Side-chain requirements of an antibody interface with Caldivirga Gar1

A site that mixes exposed backbone, nonpolar side chains and charges of both signs poses a difficult chemical problem. A binder must cover the nonpolar groups while supplying partners for the polar groups it takes out of water. Such a site was examined here on Gar1 from Caldivirga, a component of the H/ACA RNA-protein complex, through a ranked series of antibody Fv mutants. All structures were modelled, and every effect on binding was predicted from them rather than measured.

Target sequence: MEVYVPLRRIGVILHVAKDGLMVARVNSSKADRLVGLVTMDYSMRRIGVIKDIIGPVNAPYALIKPIKGLNATDYVGKQAYVRDIDYDKVMRR

Starting Fv: VH: QVQLVQSGAEVKKPGASVKVSCKASGYTFTDYPLNWMRQAPGQGLEWMGWIFPENGETKYADKFQGRVTFTLDTSISTAYMELSRLRSDDTAVYYCARNDEDSVWLILYWGQGTLVTVSS VL: DVVMTQSPLSLPVTLGQPASISCRSSQSERLKEYALYLHWYLQKPGQSPQLLIYKVSNRFSGVPDRFSGSGSGTDFTLKISRVEAEDVGVYYCMQYVNLSYTFGQGTKLEIK

Backbone model:
């Protein structure tokens, strides 16, 4: 039986930088804690890993390294998600 | 401000079909799934399924599989629930509802409900 | 597949007294991690349901602190420390499991 994990939205993918990283607006006040989390689309397909958080504290952006073989430009305008349990773990620290 | 406004009450005979509409406003319609629930008179709430407007993907509760169809008209931000081969025990108030923006599993915003009466 | 069982189904309460509503999930061991995704809704007379408590114990915005939720595993409880007239309605637990939702039967709270 396939088990779908609960997801937590982290923000919208705005563009792909020259180095191939996806840049996402993040809706969390503690966005730096998200570094290292696996990112997914709404269908729970893995799309990347958060490598860094940049920008001002009140308007942070996530740099997401796409998984090998992903066409990152197809994700511009789409929401990025993490597993809700992974989000909870890092936000409790 | 998120709003879900449903079509008006319907009276149907057994064997007919009904199509309830749910017009969304105050958000980007394609970003979030819409759920459908129903509540028979004096009875509890029952989840019927969801549709995701981005791609048209649906999930139907087993009880309704084969009788219910969810459709969309994205040009007017409207979802539809059609229930076929109606029986008297399909008499209920039908609700559409949208999930929270961040906790995508949390049903949060509800339409006002649509009474469907099935009687001979 | 999951069945949510509430008790009591009818709950007459004197104003100012506490109230307690139980909810039990039939969820399988394979799906026990979804226990956390147990929520409570209130449907006041003539209204659509409204969220009270999400993920067992978190009060939704604007919900008074006289409402509290607790539980683990398959057994969950909603408590109202002092019932007020505005609390009248039907209370539902609901569990999210694997893209699906299951409501309990509802508990009708009324002032006696």
């Amino acid at each position: 039986m396939e088990v779908y994990v609960p997801l937590r939205r982290i923000g919208v993918i705005l563009h792909v930088a020259k180095d191939g990283l996806m840049v996402a607006r993040v809706n969390s006040s503690k966005a730096d804690r998200l570094v290292g989390l696996v990112t997914m689309d709404y269908s729970m397909r893995r799309i990347g890993v958060i490598k860094d958080i940049i920008g001002p504290v009140n308007a942070p952006y996530a740099l997401i390294k796409p998984i090998k073989g992903l066409n990152a430009t197809d994700y511009v305008g789409k929401q990025a998600y993490v597993r809700d349990i992974d989000y909870d773990k890092v936000m409790r620290r | 401000q998120v709003q879900l406004v449903q079509s008006g009450a319907e009276v149907k005979k057994p064997g007919a079909s009904v199509k309830v509409s749910c017009k969304a406003s105050g958000y980007t319609f394609t970003d979030y799934p819409l759920n459908w629930m129903r509540q028979a008179p004096g009875q509890g709430l029952e989840w019927m399924g969801w549709i995701f407007p981005e791609n048209g993907e649906t999930k139907y509760a087993d009880k309704f599989q084969g009788r219910v169809t969810f459709t969309l008209d994205t040009s007017i931000s409207t979802a539809y629930m059609e229930l076929s081969r109606l029986r008297s025990d399909d008499t209920a108030v039908y609700y559409c509802a949208r999930n929270d923006e961040d906790s995508v599993w949390l049903i949060l915003y509800w339409g006002q409900g649509t009474l469907v009466t099935v009687s001979s | 597949d999951v069945v949510m069982t509430q008790s009591p189904l009818s709950l007459p309460v004197t104003l100012g007294q506490p109230a307690s509503i139980s909810c039990r999930s039939s969820q399988s061991e394979r799906l026990k991690e979804y226990a956390l995704y147990l929520h409570w809704y209130l449907q006041k007379p003539g209204q659509s349901p409204q969220l009270l408590i999400y993920k067992v114990s978190n009060r939704f915005s604007g919900v008074p602190d006289r409402f509290s939720g607790s539980g683990s595993g398959t057994d969950f409880t909603l408590k109202i420390s002092r019932v007020e007239a505005e609390d009248v309605g039907v209370y539902y637990c609901m569990q999210y499991v694997n893209l699906s939702y299951t409501f309990g039967q509802g508990t009708k709270l009324e002032i006696k």

The antibody's heavy and light chains are marked HC and LC, with residues numbered sequentially along each chain and not by an antibody scheme. In the starting model, HC CDR3 lay against Gar1 Pro6 to Arg9, while LC CDR1 and CDR3 covered Gar1 Val3, Tyr4 and Pro6. LC Tyr37 and Lys55 met the acidic patch around Gar1 Asp84, and HC CDR2 reached Gar1 Tyr42 and Lys78. Each mutant was made from and compared with the best design so far, called the reference, which was initially the starting Fv.

The mutation of HC serine 103 to glutamate, in CDR3, was predicted to be harmful. Serine had only grazed Gar1 Arg8, whereas glutamate rested against it and formed a salt bridge. However, the new carboxylate also lay near Gar1 Asp84, and HC Trp105 lost its packing against that residue. Repulsion between the acids may have outweighed the salt bridge, and the mutation was not kept.

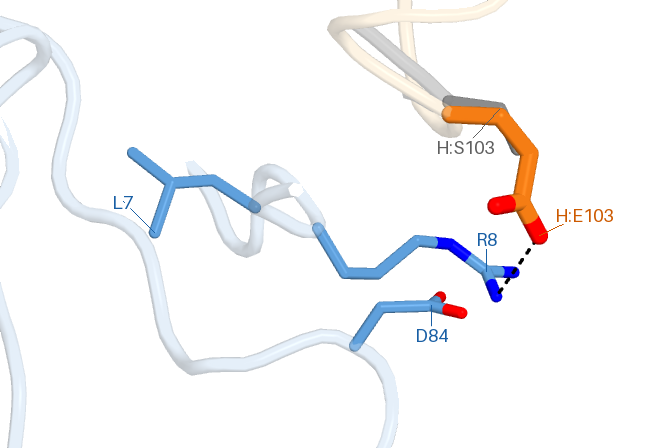
HC serine 103 (gray) to glutamate (orange), with Gar1 Leu7, Arg8 and Asp84 in blue. The close-ups each come from a single predicted structure, whose polar contacts are dashed; a bond that most other predictions lack is treated as absent in the text.

Changing LC tyrosine 37 to glutamate, in CDR1, was predicted to weaken binding greatly. The tyrosine had packed against Gar1 Pro6 and Asp84 and hydrogen-bonded to the latter. The mutant could not be placed reliably on the target, so its contacts were unknown. Replacing an aromatic hydrogen-bond donor with an acid beside Gar1 Asp84 was a plausible cause.

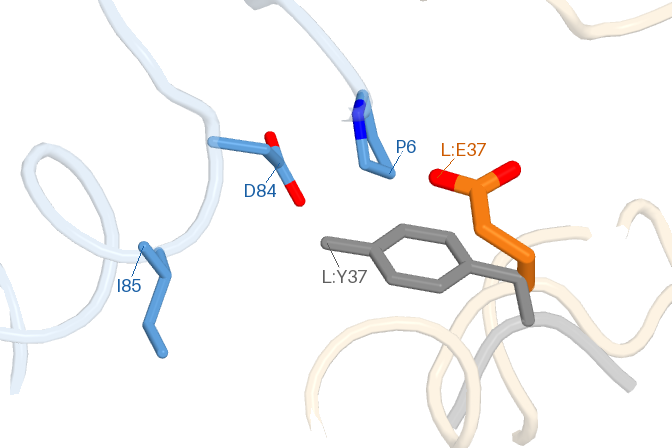
LC tyrosine 37 to glutamate, shown with Gar1 Pro6, Asp84 and Ile85.

In CDR2, HC phenylalanine 52 to leucine was predicted to be harmless. Leucine lay against Gar1 Tyr42 as the ring had, suggesting that an aliphatic side chain could supply this contact. Further contacts appeared, including one between HC Trp50 and Gar1 Tyr42, but they brought no net advantage and the reference stood.

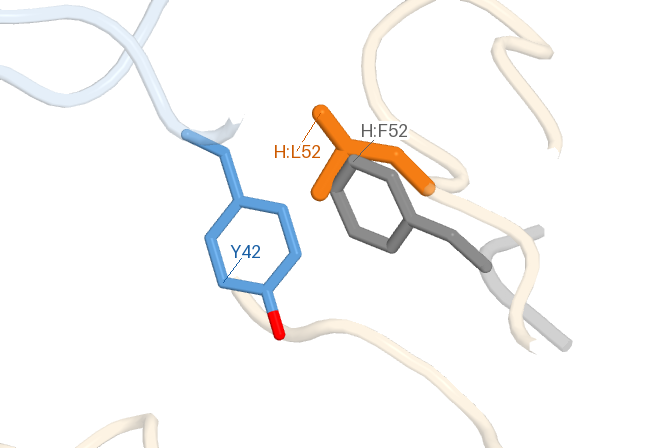
HC phenylalanine 52 to leucine, beside Gar1 Tyr42.

The mutant carrying HC phenylalanine 52 to tyrosine was predicted to bind about as well as the reference. The ring still met Gar1 Tyr42, and the added hydroxyl found no steady partner on the target. Phenylalanine was retained.

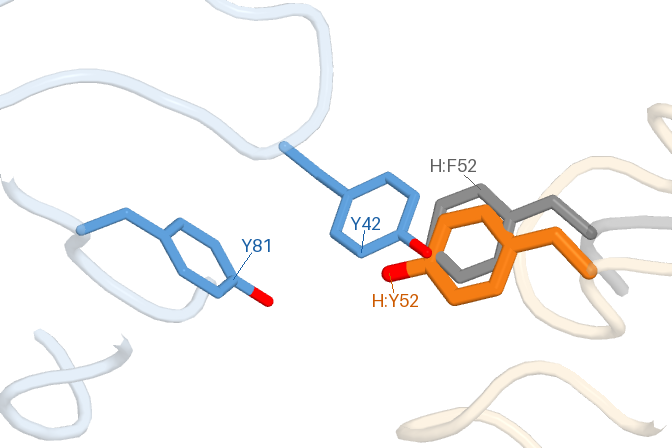
HC phenylalanine 52 to tyrosine, with Gar1 Tyr42 and Tyr81.

Mutating HC aspartate 102 to tyrosine, in CDR3, was predicted to be neutral. The salt bridge from this position to Gar1 Arg9 disappeared, but the main-chain hydrogen bond to that residue and the packing against Gar1 Arg8 survived. The tyrosine also hydrogen-bonded to Gar1 Asn27, while HC Asp31 took up a salt bridge with Gar1 Arg9. These exchanges apparently balanced, and aspartate remained in the reference.

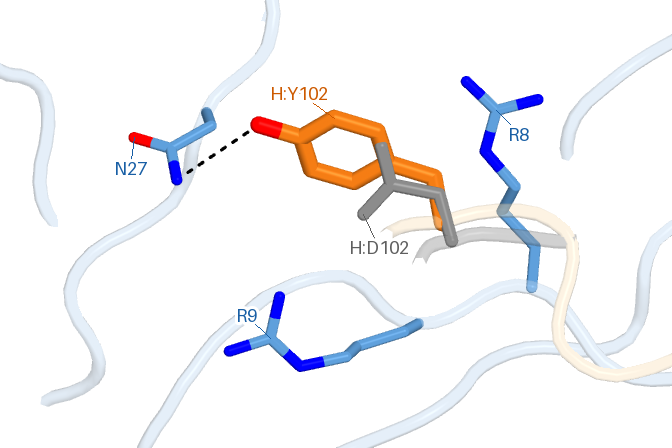
HC aspartate 102 to tyrosine, among Gar1 Arg8, Arg9 and Asn27.

A charge reversal in CDR2, HC glutamate 54 to lysine, was predicted to be harmless. Glutamate had paired with Gar1 Lys78, whereas lysine made no lasting contact with the target. Salt bridges open to water often contribute little because both partners are well solvated when apart, which may have applied here. The mutation was not adopted.

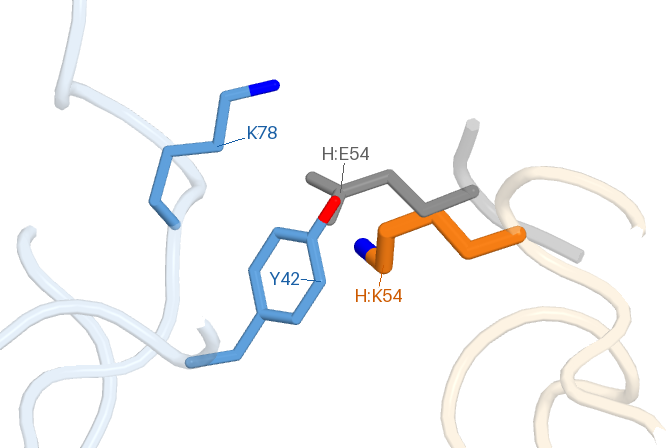
HC glutamate 54 to lysine, with Gar1 Tyr42 and Lys78.

The mutation of HC serine 103 to arginine was predicted to strengthen binding, and this mutant became the reference. Where serine had scarcely reached Gar1 Arg8, arginine packed against it despite their like charges, and HC Asp102 gave up its own packing there. Arginines can associate through their flat guanidinium groups and long aliphatic stems. Since glutamate had also packed here and fared badly, the benefit probably required added contact without a negative charge near Gar1 Asp84.

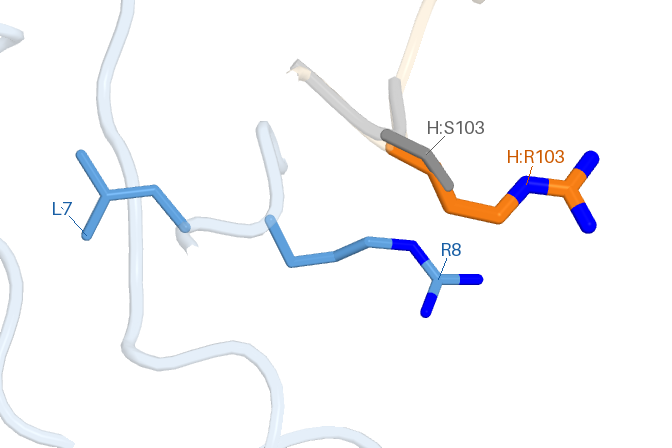
HC serine 103 to arginine, next to Gar1 Leu7 and Arg8.

On this background, HC tryptophan 105 to phenylalanine, in CDR3, was predicted to be harmful. The smaller ring preserved the packing against Gar1 Pro6 and Asp84 but lacked the indole NH that had bonded to the backbone of Gar1 Leu7. A new main-chain hydrogen bond between HC Val104 and Gar1 Leu7 seemed insufficient compensation, and tryptophan stayed.

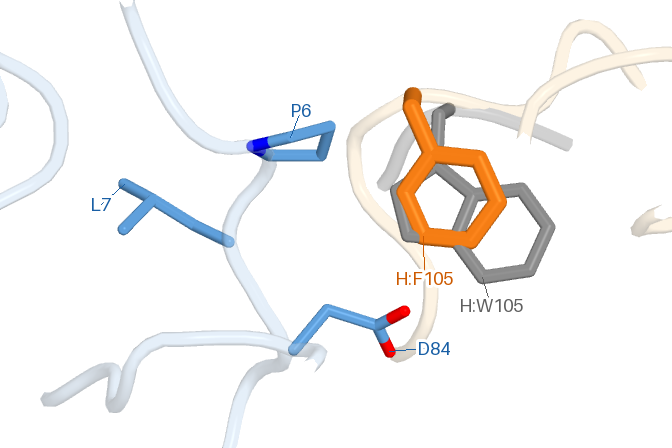
HC tryptophan 105 to phenylalanine, with Gar1 Pro6, Leu7 and Asp84.

Changing LC tyrosine 37 to arginine was predicted to be severely harmful. A cation might have complemented Gar1 Asp84 and Asp88, yet no trustworthy model of the bound mutant emerged. With both charges having failed at this position, the likely requirement was the tyrosine itself, with its ring against Gar1 Pro6 and its hydroxyl bonded to Gar1 Asp84.

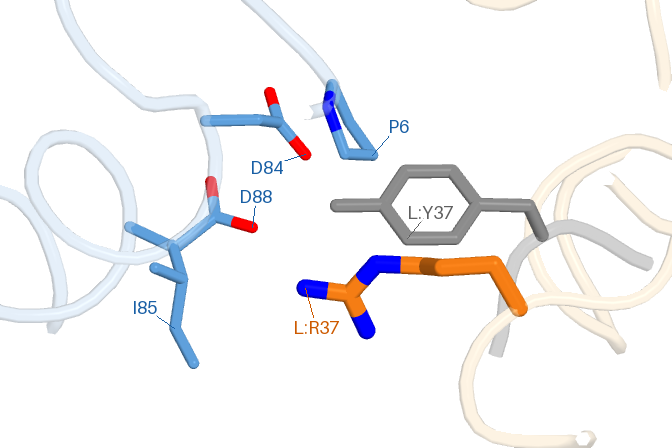
LC tyrosine 37 to arginine, with Gar1 Pro6, Asp84, Ile85 and Asp88.

For HC valine 104 to tryptophan, in CDR3, binding was predicted to weaken sharply. Valine had fitted against Gar1 Leu7 and Tyr81. Tryptophan kept only the tyrosine contact, and the antibody shifted on the target. The space was probably too small for an indole, and the mutant was set aside.

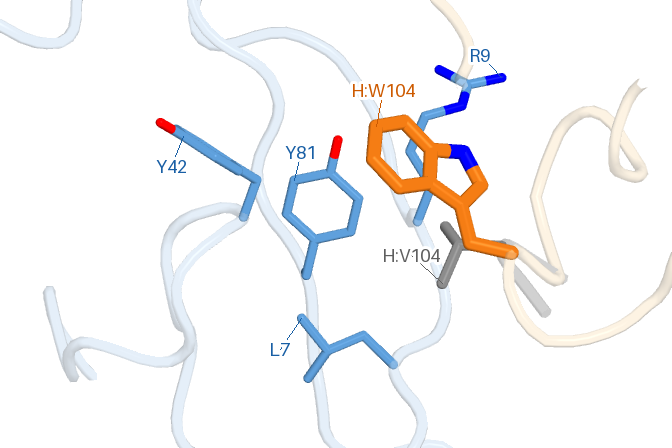
HC valine 104 to tryptophan, with Gar1 Leu7, Arg9, Tyr42 and Tyr81.

Shortening LC glutamate 29 to aspartate, in CDR1, was predicted to leave binding essentially unchanged. Neither acid engaged the target consistently. LC Asn98 gained a hydrogen bond to the backbone of Gar1 Glu2 without evident benefit, and the reference was kept.

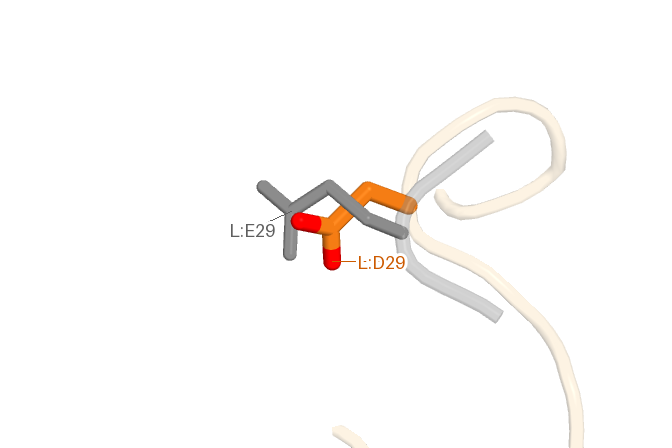
LC glutamate 29 to aspartate, with no Gar1 residue near enough to be drawn.

The mutation of HC asparagine 55 to glutamine, in CDR2, was predicted to be harmless. In the reference, asparagine hydrogen-bonded to Gar1 Tyr42, whereas the longer amide only brushed it. That bond therefore appeared to contribute little, although with nothing gained the asparagine was retained.

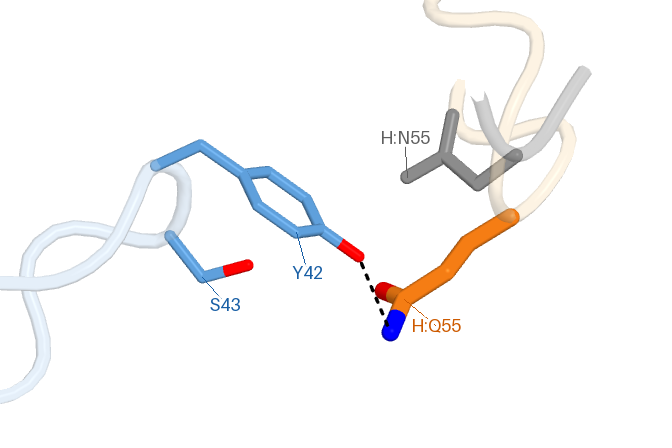
HC asparagine 55 to glutamine, beside Gar1 Tyr42 and Ser43.

In CDR1, LC glutamate 33 to isoleucine was predicted to be helpful, and it joined HC Arg103 in the reference. Glutamate had made glancing contact with Gar1 Val3, and isoleucine lightly touched both Val3 and Val5 of the target. Such slight contacts did not fully explain the gain. A nonpolar side chain may simply have been easier than a carboxylate to accommodate beside these valines.

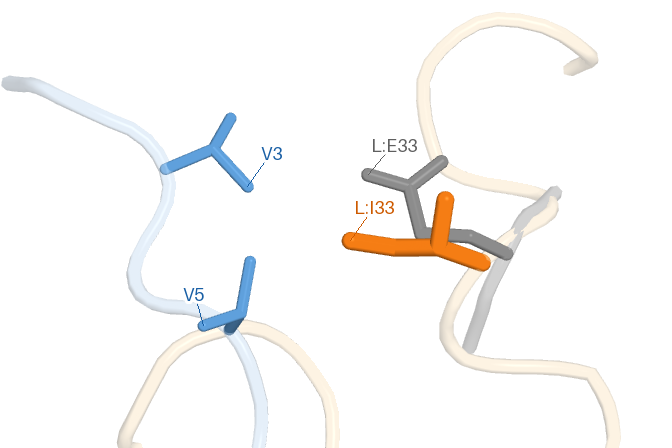
LC glutamate 33 to isoleucine, with Gar1 Val3 and Val5.

Reverting HC arginine 103 to serine was predicted to weaken binding greatly. Close packing against Gar1 Arg8 dwindled to a marginal touch, and the return of HC Asp102 to that residue evidently did not make up for it. The arginine thus still mattered in the presence of LC Ile33, and it was kept.

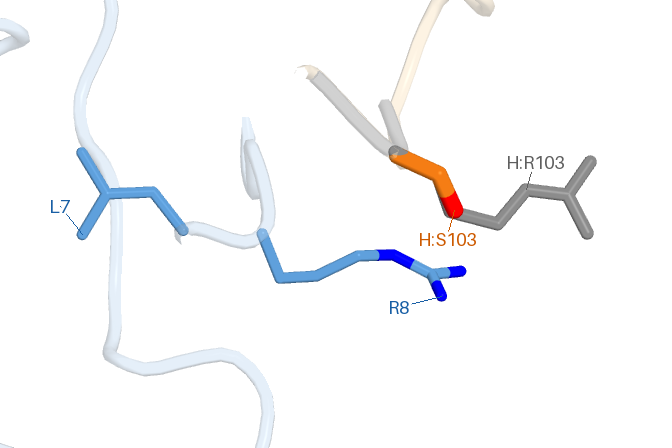
HC arginine 103 to serine, next to Gar1 Leu7 and Arg8.

The change of HC tryptophan 105 to asparagine was predicted to be very harmful and was rejected. Asparagine maintained the hydrogen bond to the Gar1 Leu7 backbone and the contact with Gar1 Pro6, but no longer packed against Gar1 Asp84. New contacts from HC Val104 did not rescue it, and LC Lys55 came near the like charge of Gar1 Arg8. Together with the phenylalanine mutant, this suggested that both the donor and the broad ring mattered, with loss of the ring perhaps the more costly.

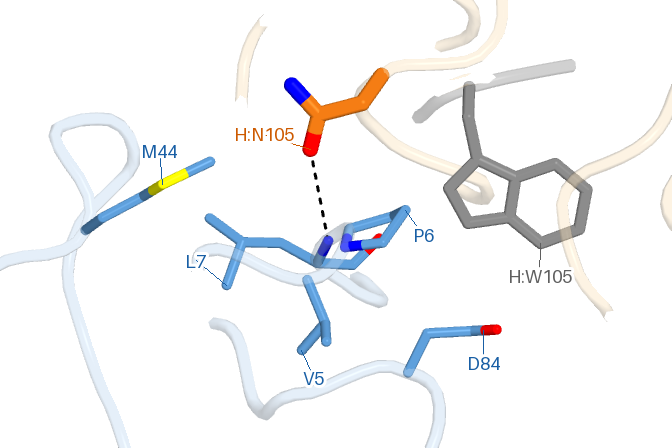
HC tryptophan 105 to asparagine, with Gar1 Val5, Pro6, Leu7, Met44 and Asp84.

Mutating HC valine 104 to proline was predicted to strengthen binding, and the mutation was carried into the reference. Proline lay against Gar1 Leu7 and Tyr81 just as valine had, so the contacts alone offered no explanation. Its compact ring may have suited a space that could not take tryptophan, while restricting the loop to a shape favorable for binding.

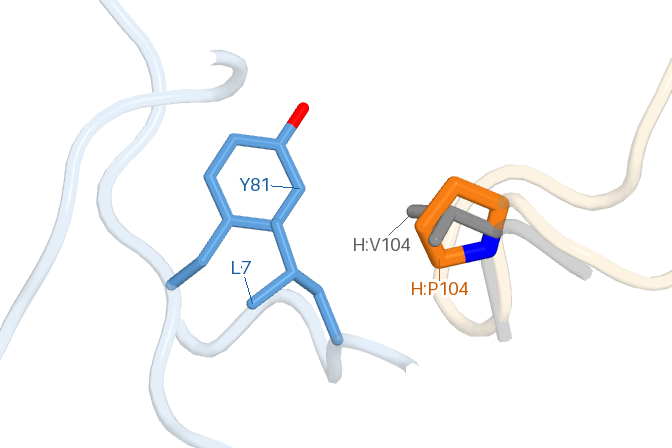
HC valine 104 to proline, with Gar1 Leu7 and Tyr81.

The best design overall combined HC serine 103 to arginine, LC glutamate 33 to isoleucine and HC valine 104 to proline. It was predicted to bind far better than the starting Fv, and its interface was modelled with confidence.

Final Fv: VH: QVQLVQSGAEVKKPGASVKVSCKASGYTFTDYPLNWMRQAPGQGLEWMGWIFPENGETKYADKFQGRVTFTLDTSISTAYMELSRLRSDDTAVYYCARNDEDRPWLILYWGQGTLVTVSS VL: DVVMTQSPLSLPVTLGQPASISCRSSQSERLKIYALYLHWYLQKPGQSPQLLIYKVSNRFSGVPDRFSGSGSGTDFTLKISRVEAEDVGVYYCMQYVNLSYTFGQGTKLEIK

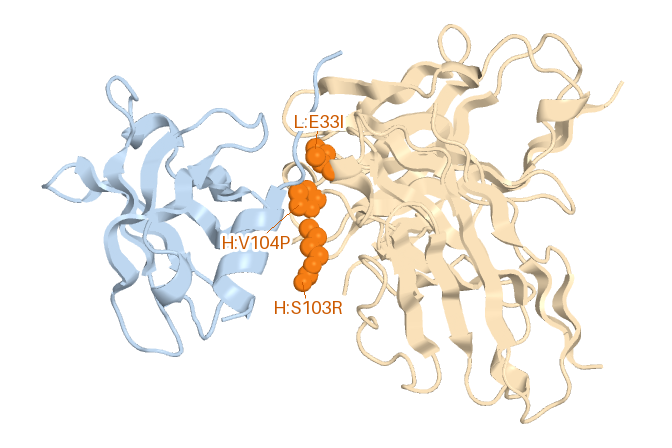
The whole final complex, with Gar1 in pale blue, the Fv in pale orange and the side chains that differ from the start as orange spheres.

Taken together, the predictions favored an interface carried by HC CDR3 and LC CDR1 around Gar1 Pro6, Leu7, Arg8 and Asp84. They favored tryptophan at HC 105 and tyrosine at LC 37, each joining aromatic packing against Gar1 Pro6 to a hydrogen bond, with the target's Leu7 backbone and Asp84 respectively. They also favored arginine at HC 103 alongside Gar1 Arg8, a compact proline at HC 104 against Gar1 Leu7 and Tyr81, and a nonpolar isoleucine at LC 33 near Gar1 Val3 and Val5. The salt bridges from LC Lys55 to Gar1 Asp84 and Asp88 persisted in the final model, as did hydrogen bonds from LC Tyr34 and Asn98 to the target backbone, but no mutant tested them.

HC 52, 54, 55 and 102 and LC 29 tolerated the substitutions tried, even where a salt bridge or hydrogen bond was lost. The predictions argued against a charged residue at LC 37, a bulky one at HC 104, a smaller replacement for HC Trp105, and glutamate or serine at HC 103. At this site, pairing opposite charges was a poorer guide to predicted binding than the fit of each side chain to its whole surroundings.